Interviewer: The target is an Lrp/AsnC family transcriptional regulator from a Nitrososphaeria archaeon: MTVYAYILLRCRMGKLKDVISEVQKIENVKAAYPVTGRFDAVIEVEAEDIKKLSSLVIERIQVIEGVERTETLLSLG

The starting minibinder is: SAALDLAERISLEELREMVRWFARNMPPGLAELMQDLYDKVKSGTLVSAEDIGALYILYRMYRRFRGKPYIVSFVHDRDR

Backbone model:
């Protein structure tokens, strides 16, 4: 029932701290940490189902100013 | 902090297992990150607070996803 997912997030230069701050206001977010390389942050989320997870990503995270790309990884097992 | 406490307790053997797991199962960007973090720890290089946080979130991902038969991803790009 509960799903866990990790959102790999890329953002515009200079926006990372603001993006992480906004992401951390979301109650479903359990952890958010800057990383290096091809992504700028990894965000752990917990949701009731995949539909609510998708809505969270599209409606709450991807709309944050500076977010350029997200890739969501989840387990179906 | 929880991240610092965890980083101090992960054995080098478990970190090596994580490198192999990420290389097999995760996108190249995360696999490369995990390899870089492992190399820093193995060499004794001083790791930054940011590196500790990265290791922590990768460890959480590893523990939740390892042994799962399937990982599904989807991608979204914003127009610029």
């Amino acid at each position: 029932m509960t799903v866990y997912a990790y959102i790999l997030l890329r953002c515009r230069m200079g926006k990372l701290k603001d993006v992480i701050s906004e992401v951390q206001k979301i109650e479903n977010v359990k952890a958010a940490y800057p990383v290096t390389g091809r992504f700028d942050a990894v965000i752990e989320v917990e949701a009731e189902d995949i539909k609510k997870l998708s809505s969270l990503v599209i409606e709450r995270i991807q709309v944050i100013e500076g977010v350029e790309r997200t890739e969501t990884l989840l387990s179906l097992g | 902090s929880a991240a610092l406490d965890l980083a101090e307790r992960i054995s080098l053997e478990e970190l090596r297992e994580m490198v192999r797991w990420f290389a097999r199962n995760m996108p190249p960007g995360l696999a490369e990150l995990m390899q870089d973090l492992y190399d820093k720890v193995k060499s004794g290089t001083l790791v930054s607070a940011e590196d500790i946080g990265a290791l922590y979130i990768l460890y959480r991902m590893y523990r939740r996803f390892r042994g799962k038969p399937y990982i599904v991803s989807f991608v979204h790009d914003r127009d610029r």

All structures and binding effects here are computed predictions, not laboratory measurements.

What do the binder swaps E32V, Y56F, R64F and F65Y do?

Designer: Predicted binding is much weaker. Binder positions 32 and 64 lose their salt bridges to target Arg38 and Glu44. Binder Tyr65 gains a hydrogen bond to the backbone of target Leu73 but leaves Leu74, while binder Phe56 still meets target Tyr33. No single swap can be blamed.

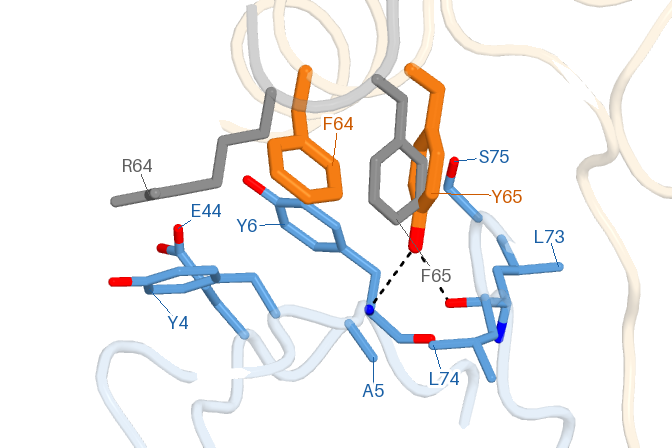
F65Y and R64F, with old side chains gray and new ones orange, beside target Tyr6, Glu44 and Leu73 in blue. The close-ups each come from a single predicted structure, whose polar contacts are dashed; the text counts only contacts that most of the models share.

Interviewer: Again from the start, what about F65Q and D77Q?

Designer: They greatly weaken predicted binding, and no reliable pose emerges. The binder's helical Phe65 had rested against target Tyr6 and Leu73 through Ser75, and its Asp77 had paired with target Arg69. Glutamine offers neither ring nor charge, which may explain the loss.

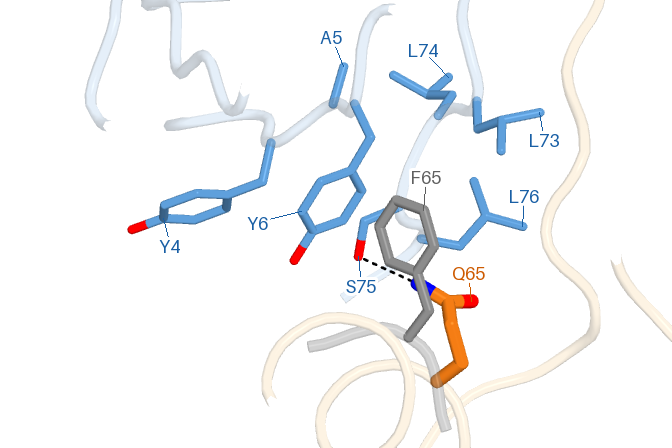
F65Q near target Tyr6, Leu73, Leu74 and Ser75.

Interviewer: And H76R with R78K, on the binder's strand?

Designer: Predicted binding is stronger, making this variant the reference for further swaps. Binder Arg76 reaches target Ile58 as well as Gln62, and binder position 78 shifts its packing from target Gln62 to Glu68. Both keep their backbone hydrogen bonds to the target's strand.

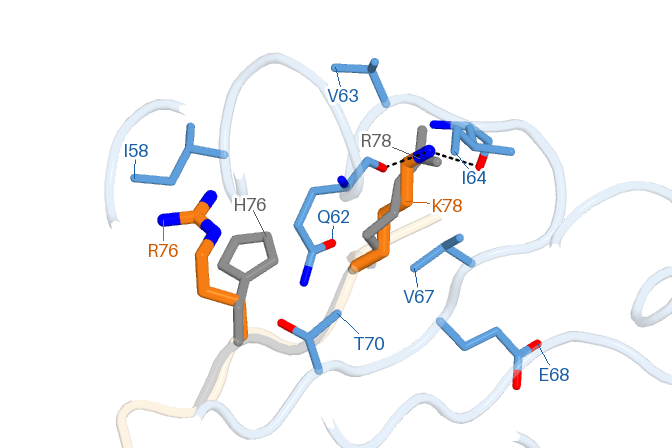
H76R and R78K with target Ile58, Gln62, Glu68 and Thr70.

Interviewer: How do L30K and R64T compare with that reference?

Designer: Much weaker binding is predicted. Binder Thr64 keeps target Tyr6 but loses Tyr4 and Glu44. Binder Lys30 still touches target Leu8, probably an awkward neighbour for a charge.

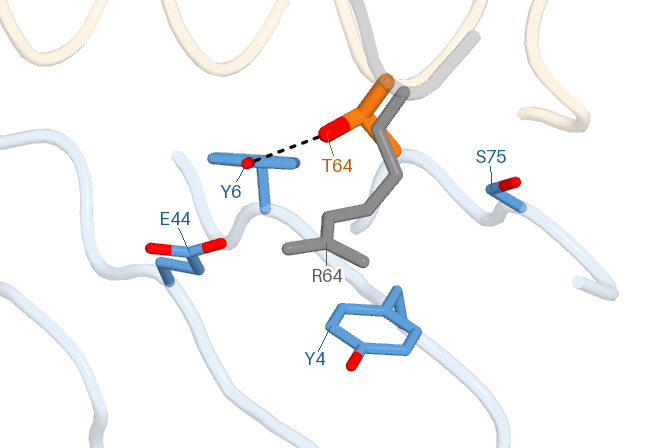
R64T with target Tyr4, Tyr6 and Glu44.

Interviewer: What about A7V, V47I, R76H and K78R?

Designer: Predicted binding is essentially unchanged, so the reference stays. Binder positions 7 and 47 make no lasting target contact. Its restored His76 lets go of target Ile58, while its Arg78 adds packing against target Gln62 and Val63. The Ile58 contact therefore seems dispensable.

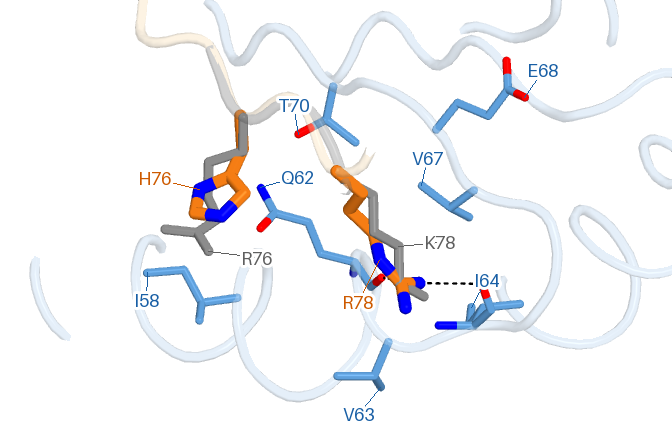
R76H and K78R beside target Ile58, Gln62, Val63 and Glu68.

Interviewer: And E50D, R60W, I71V and K78R?

Designer: This variant is predicted to bind far more weakly. Binder Trp60 only grazes target Tyr6, where arginine had hydrogen-bonded while also pairing with target Glu44. Binder position 78 loses its backbone bond to target Glu68, although it held with arginine before, suggesting a wider shift in the pose.

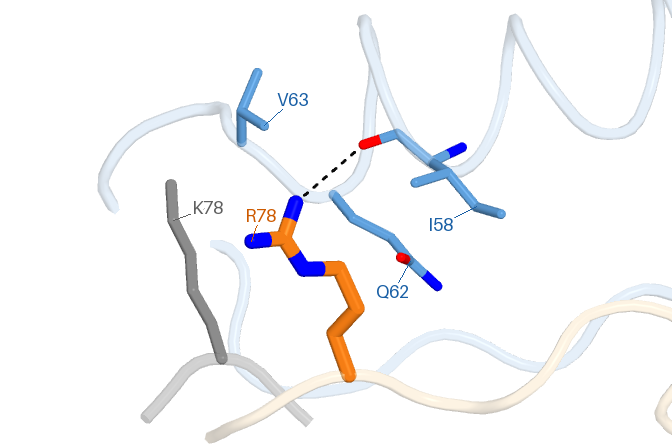
K78R near target Ile58, Gln62 and Val63, with the old binder laid onto the new pose.

Interviewer: What comes of G53V, R64H, P69L and F74L?

Designer: Predicted binding weakens sharply, with no dependable placement of the binder. Its Arg64 had engaged target Tyr4, Tyr6 and Glu44, and its Phe74 target Thr72. Shorter side chains might fail to reach, and valine at binder position 53 might crowd target Tyr33.

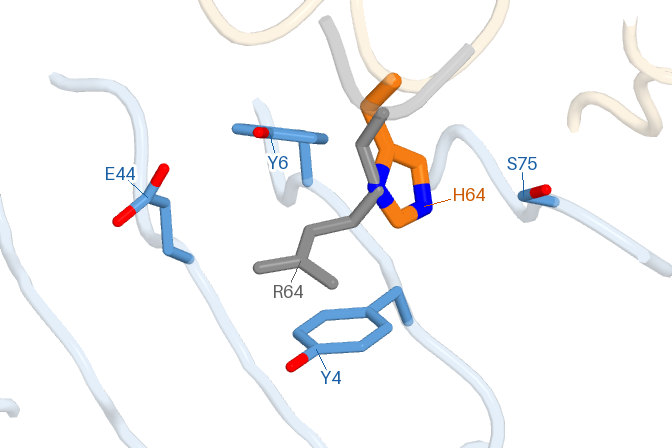
R64H beside target Tyr4, Tyr6 and Glu44.

Interviewer: How about A54W and R60K?

Designer: Binding comes out much weaker in the prediction. Binder Trp54 packs against target Val35, Phe39 and Val42, where alanine hardly made contact, but binder Leu33 loses target Val35. Binder Lys60 keeps the bridge to target Glu44 while trading a hydrogen bond with Tyr6 for one with Tyr33. The large ring may displace its neighbours.

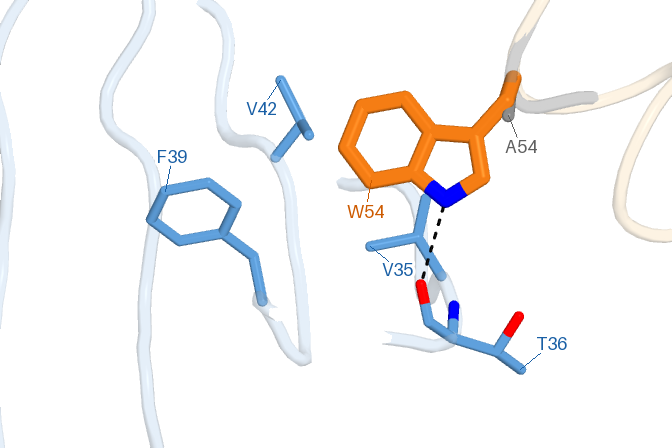
A54W with target Val35, Thr36, Phe39 and Val42, the old binder laid onto the new pose.

Interviewer: And E32V, K68Q, V75E and D77N?

Designer: Predicted binding stays about level, and the swaps are not kept. The binder loses salt bridges to target Arg38 and Arg69, and the one from its Arg64 to target Glu44. Its Glu75 also approaches the like-charged target Glu71, while its Gln68 gains a hydrogen bond to target Ser75. Those bridges appear to be optional here.

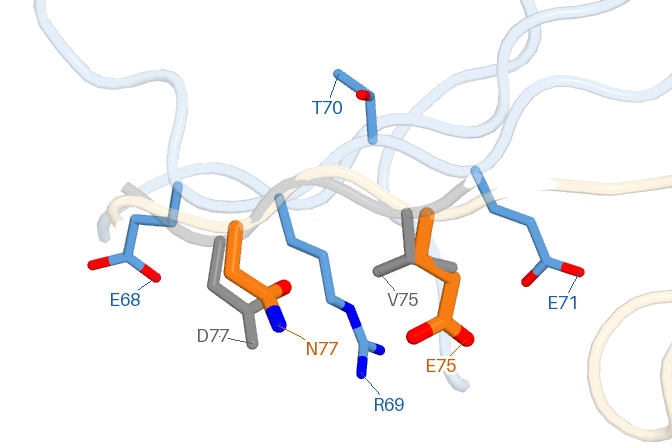
V75E and D77N beside target Arg69 and Glu71.

Interviewer: What do L33F, A54V, I57F and D77E give?

Designer: Far weaker predicted binding, and no trustworthy pose. Binder Leu33 had lain against target Val35, and binder Ile57 among target Tyr6, Tyr33 and Val42. Enlarging several side chains there may overfill the patch.

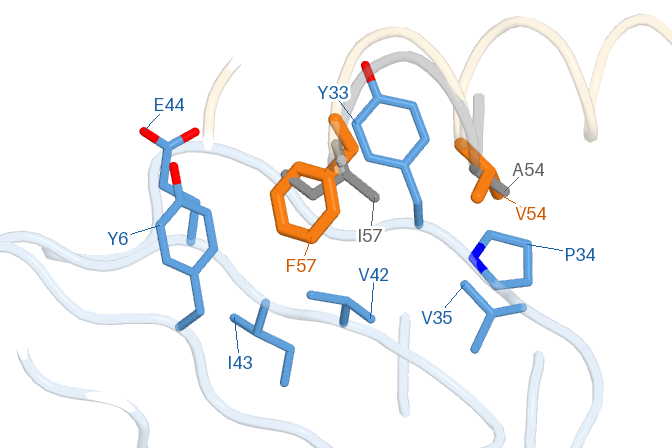
I57F and A54V with target Tyr6, Tyr33, Val35 and Val42.

Interviewer: What about E50D with I57V?

Designer: Predicted binding is weaker. Binder Val57 keeps the same partners with one carbon less, and binder Asp50 now just brushes target Pro34. Looser packing is a plausible cause.

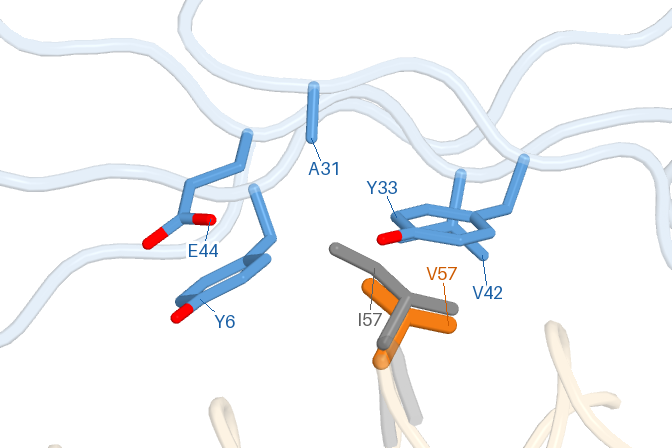
I57V among target Tyr6, Tyr33 and Val42.

Interviewer: And P27A, E50L, R64S and K68H?

Designer: The prediction is for much weaker binding. Binder Ser64 retains a hydrogen bond to target Tyr6 but gives up the tyrosine packing and the bridge to target Glu44. Binder Ala27 leaves target Leu73. A new hydrogen bond from binder His68 to target Ser75 apparently cannot compensate.

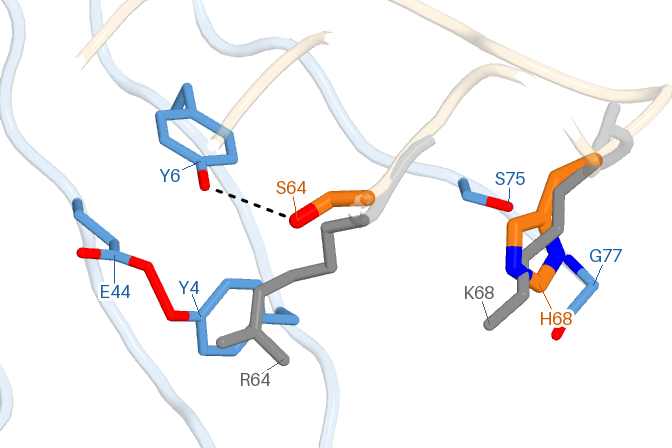
R64S and K68H with target Tyr4, Tyr6, Glu44 and Ser75.

Interviewer: How do G29E, S73D, R76W and R80Y fare?

Designer: They leave predicted binding far weaker. Binder Glu29 takes over the bridge to target Arg38 from binder Glu32. Binder Trp76 loses target Ile58, Gln62 and the backbone bond to Thr70, and binder Lys78 loses its backbone bond to target Glu68. The strand pairing seems to fray.

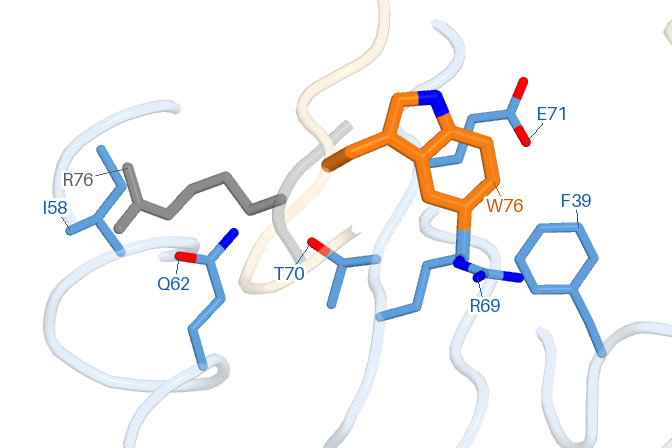
R76W near target Ile58, Gln62 and Thr70.

Interviewer: What about G29E, E32D, R60Y and P69A?

Designer: Predicted binding is much weaker, and the pose is too uncertain to read. Tyrosine cannot reproduce the salt bridge from binder Arg60 to target Glu44, though the other swaps may contribute.

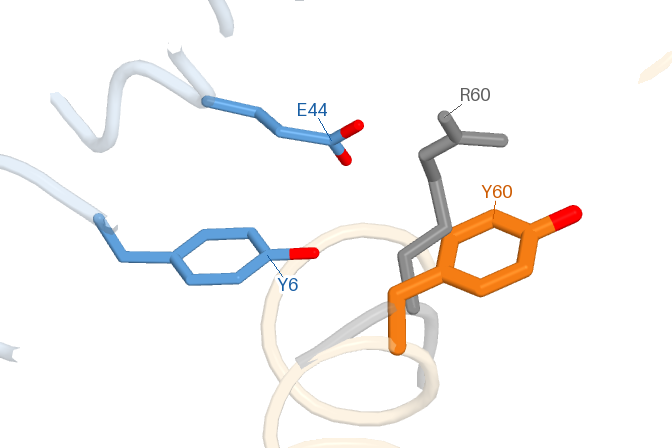
R60Y with target Tyr6 and Glu44, the variant laid onto the earlier design's pose.

Interviewer: And D36R, E50T, Y70N and R76N?

Designer: Stronger binding is predicted, and this becomes the reference. The binder's helical Arg36 hydrogen-bonds to the side chain and backbone of target Thr36, where aspartate had no stable contact. Its loop residue Asn70 makes a backbone bond to target Leu76 that tyrosine lacked in the previous reference. Its Asn76 keeps target Gln62 and Thr70, while its Thr50 makes only glancing contact. The new bonds may help, but no swap is isolated.

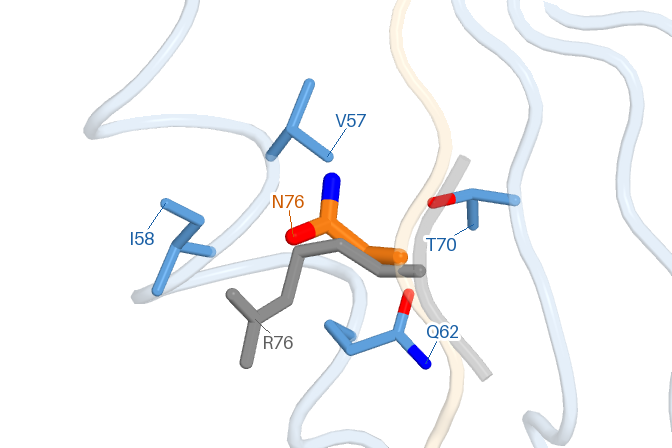
R76N beside target Ile58, Gln62 and Thr70.

Interviewer: From there, what do L33N and F74Y do?

Designer: They make predicted binding weaker. Binder Phe74 had nestled against target Leu53, Ser54, Val57, Thr72 and Leu74; tyrosine keeps only Thr72, perhaps because its hydroxyl suits that largely nonpolar pocket poorly. Binder Asn33 trades packing on target Val35 for hydrogen bonds to Thr36, whose backbone bond with binder Arg36 disappears.

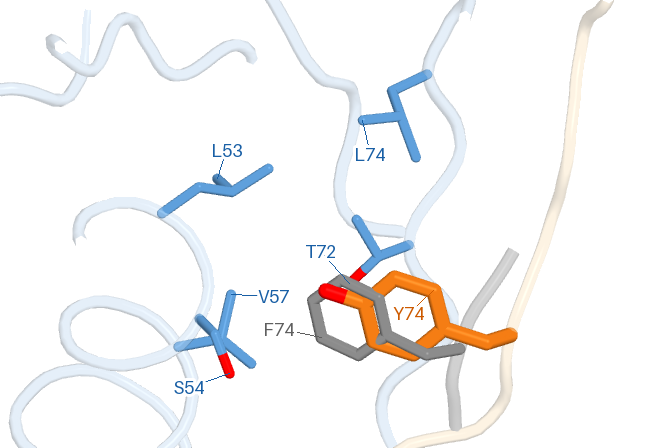
F74Y with target Leu53, Ser54, Val57, Thr72 and Leu74.

Interviewer: Which design is best overall?

Designer: The one carrying D36R, E50T, Y70N, H76N and R78K relative to the start. Its predicted binding is far stronger than the starting design's, with a confidently modelled interface: SAALDLAERISLEELREMVRWFARNMPPGLAELMQRLYDKVKSGTLVSATDIGALYILYRMYRRFRGKPNIVSFVNDKDR

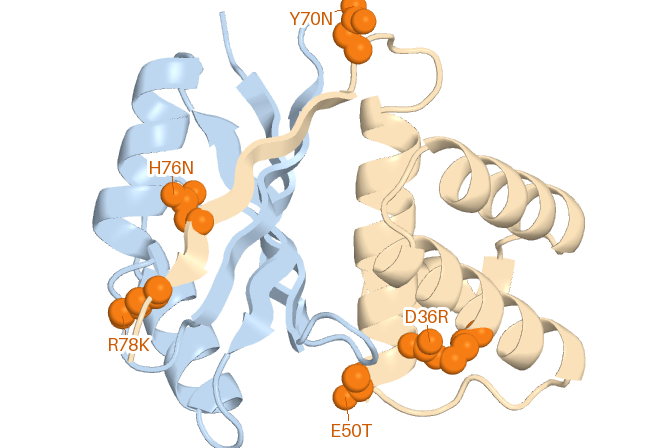
The final complex, target pale blue and binder pale orange, with side chains that differ from the start as orange spheres.

Interviewer: What does this target want from a binder?

Designer: The predictions favor backbone pairing along its strand edge, with binder positions 70, 72, 74, 76 and 78 bonding to target Leu76, Leu74, Thr72, Thr70 and Glu68. On the binder, they prefer phenylalanine at 74, a polar residue at 76, and lysine or arginine at 78.

They also favor helices that cover the target's sheet with nonpolar Leu30, Leu33, Ile57 and Phe65. The binder's Arg60 and Arg64 offer length and charge around target Tyr4, Tyr6 and Glu44, and its Arg36 reaches target Thr36. Bridges to target Arg38 and Arg69 seem less important.

Since the swaps came in groups, the warnings are inferences: avoid replacing binder Arg60 or Arg64, adding bulk at 54, resizing Ile57, placing tryptophan at 76, or making the nonpolar contacts polar.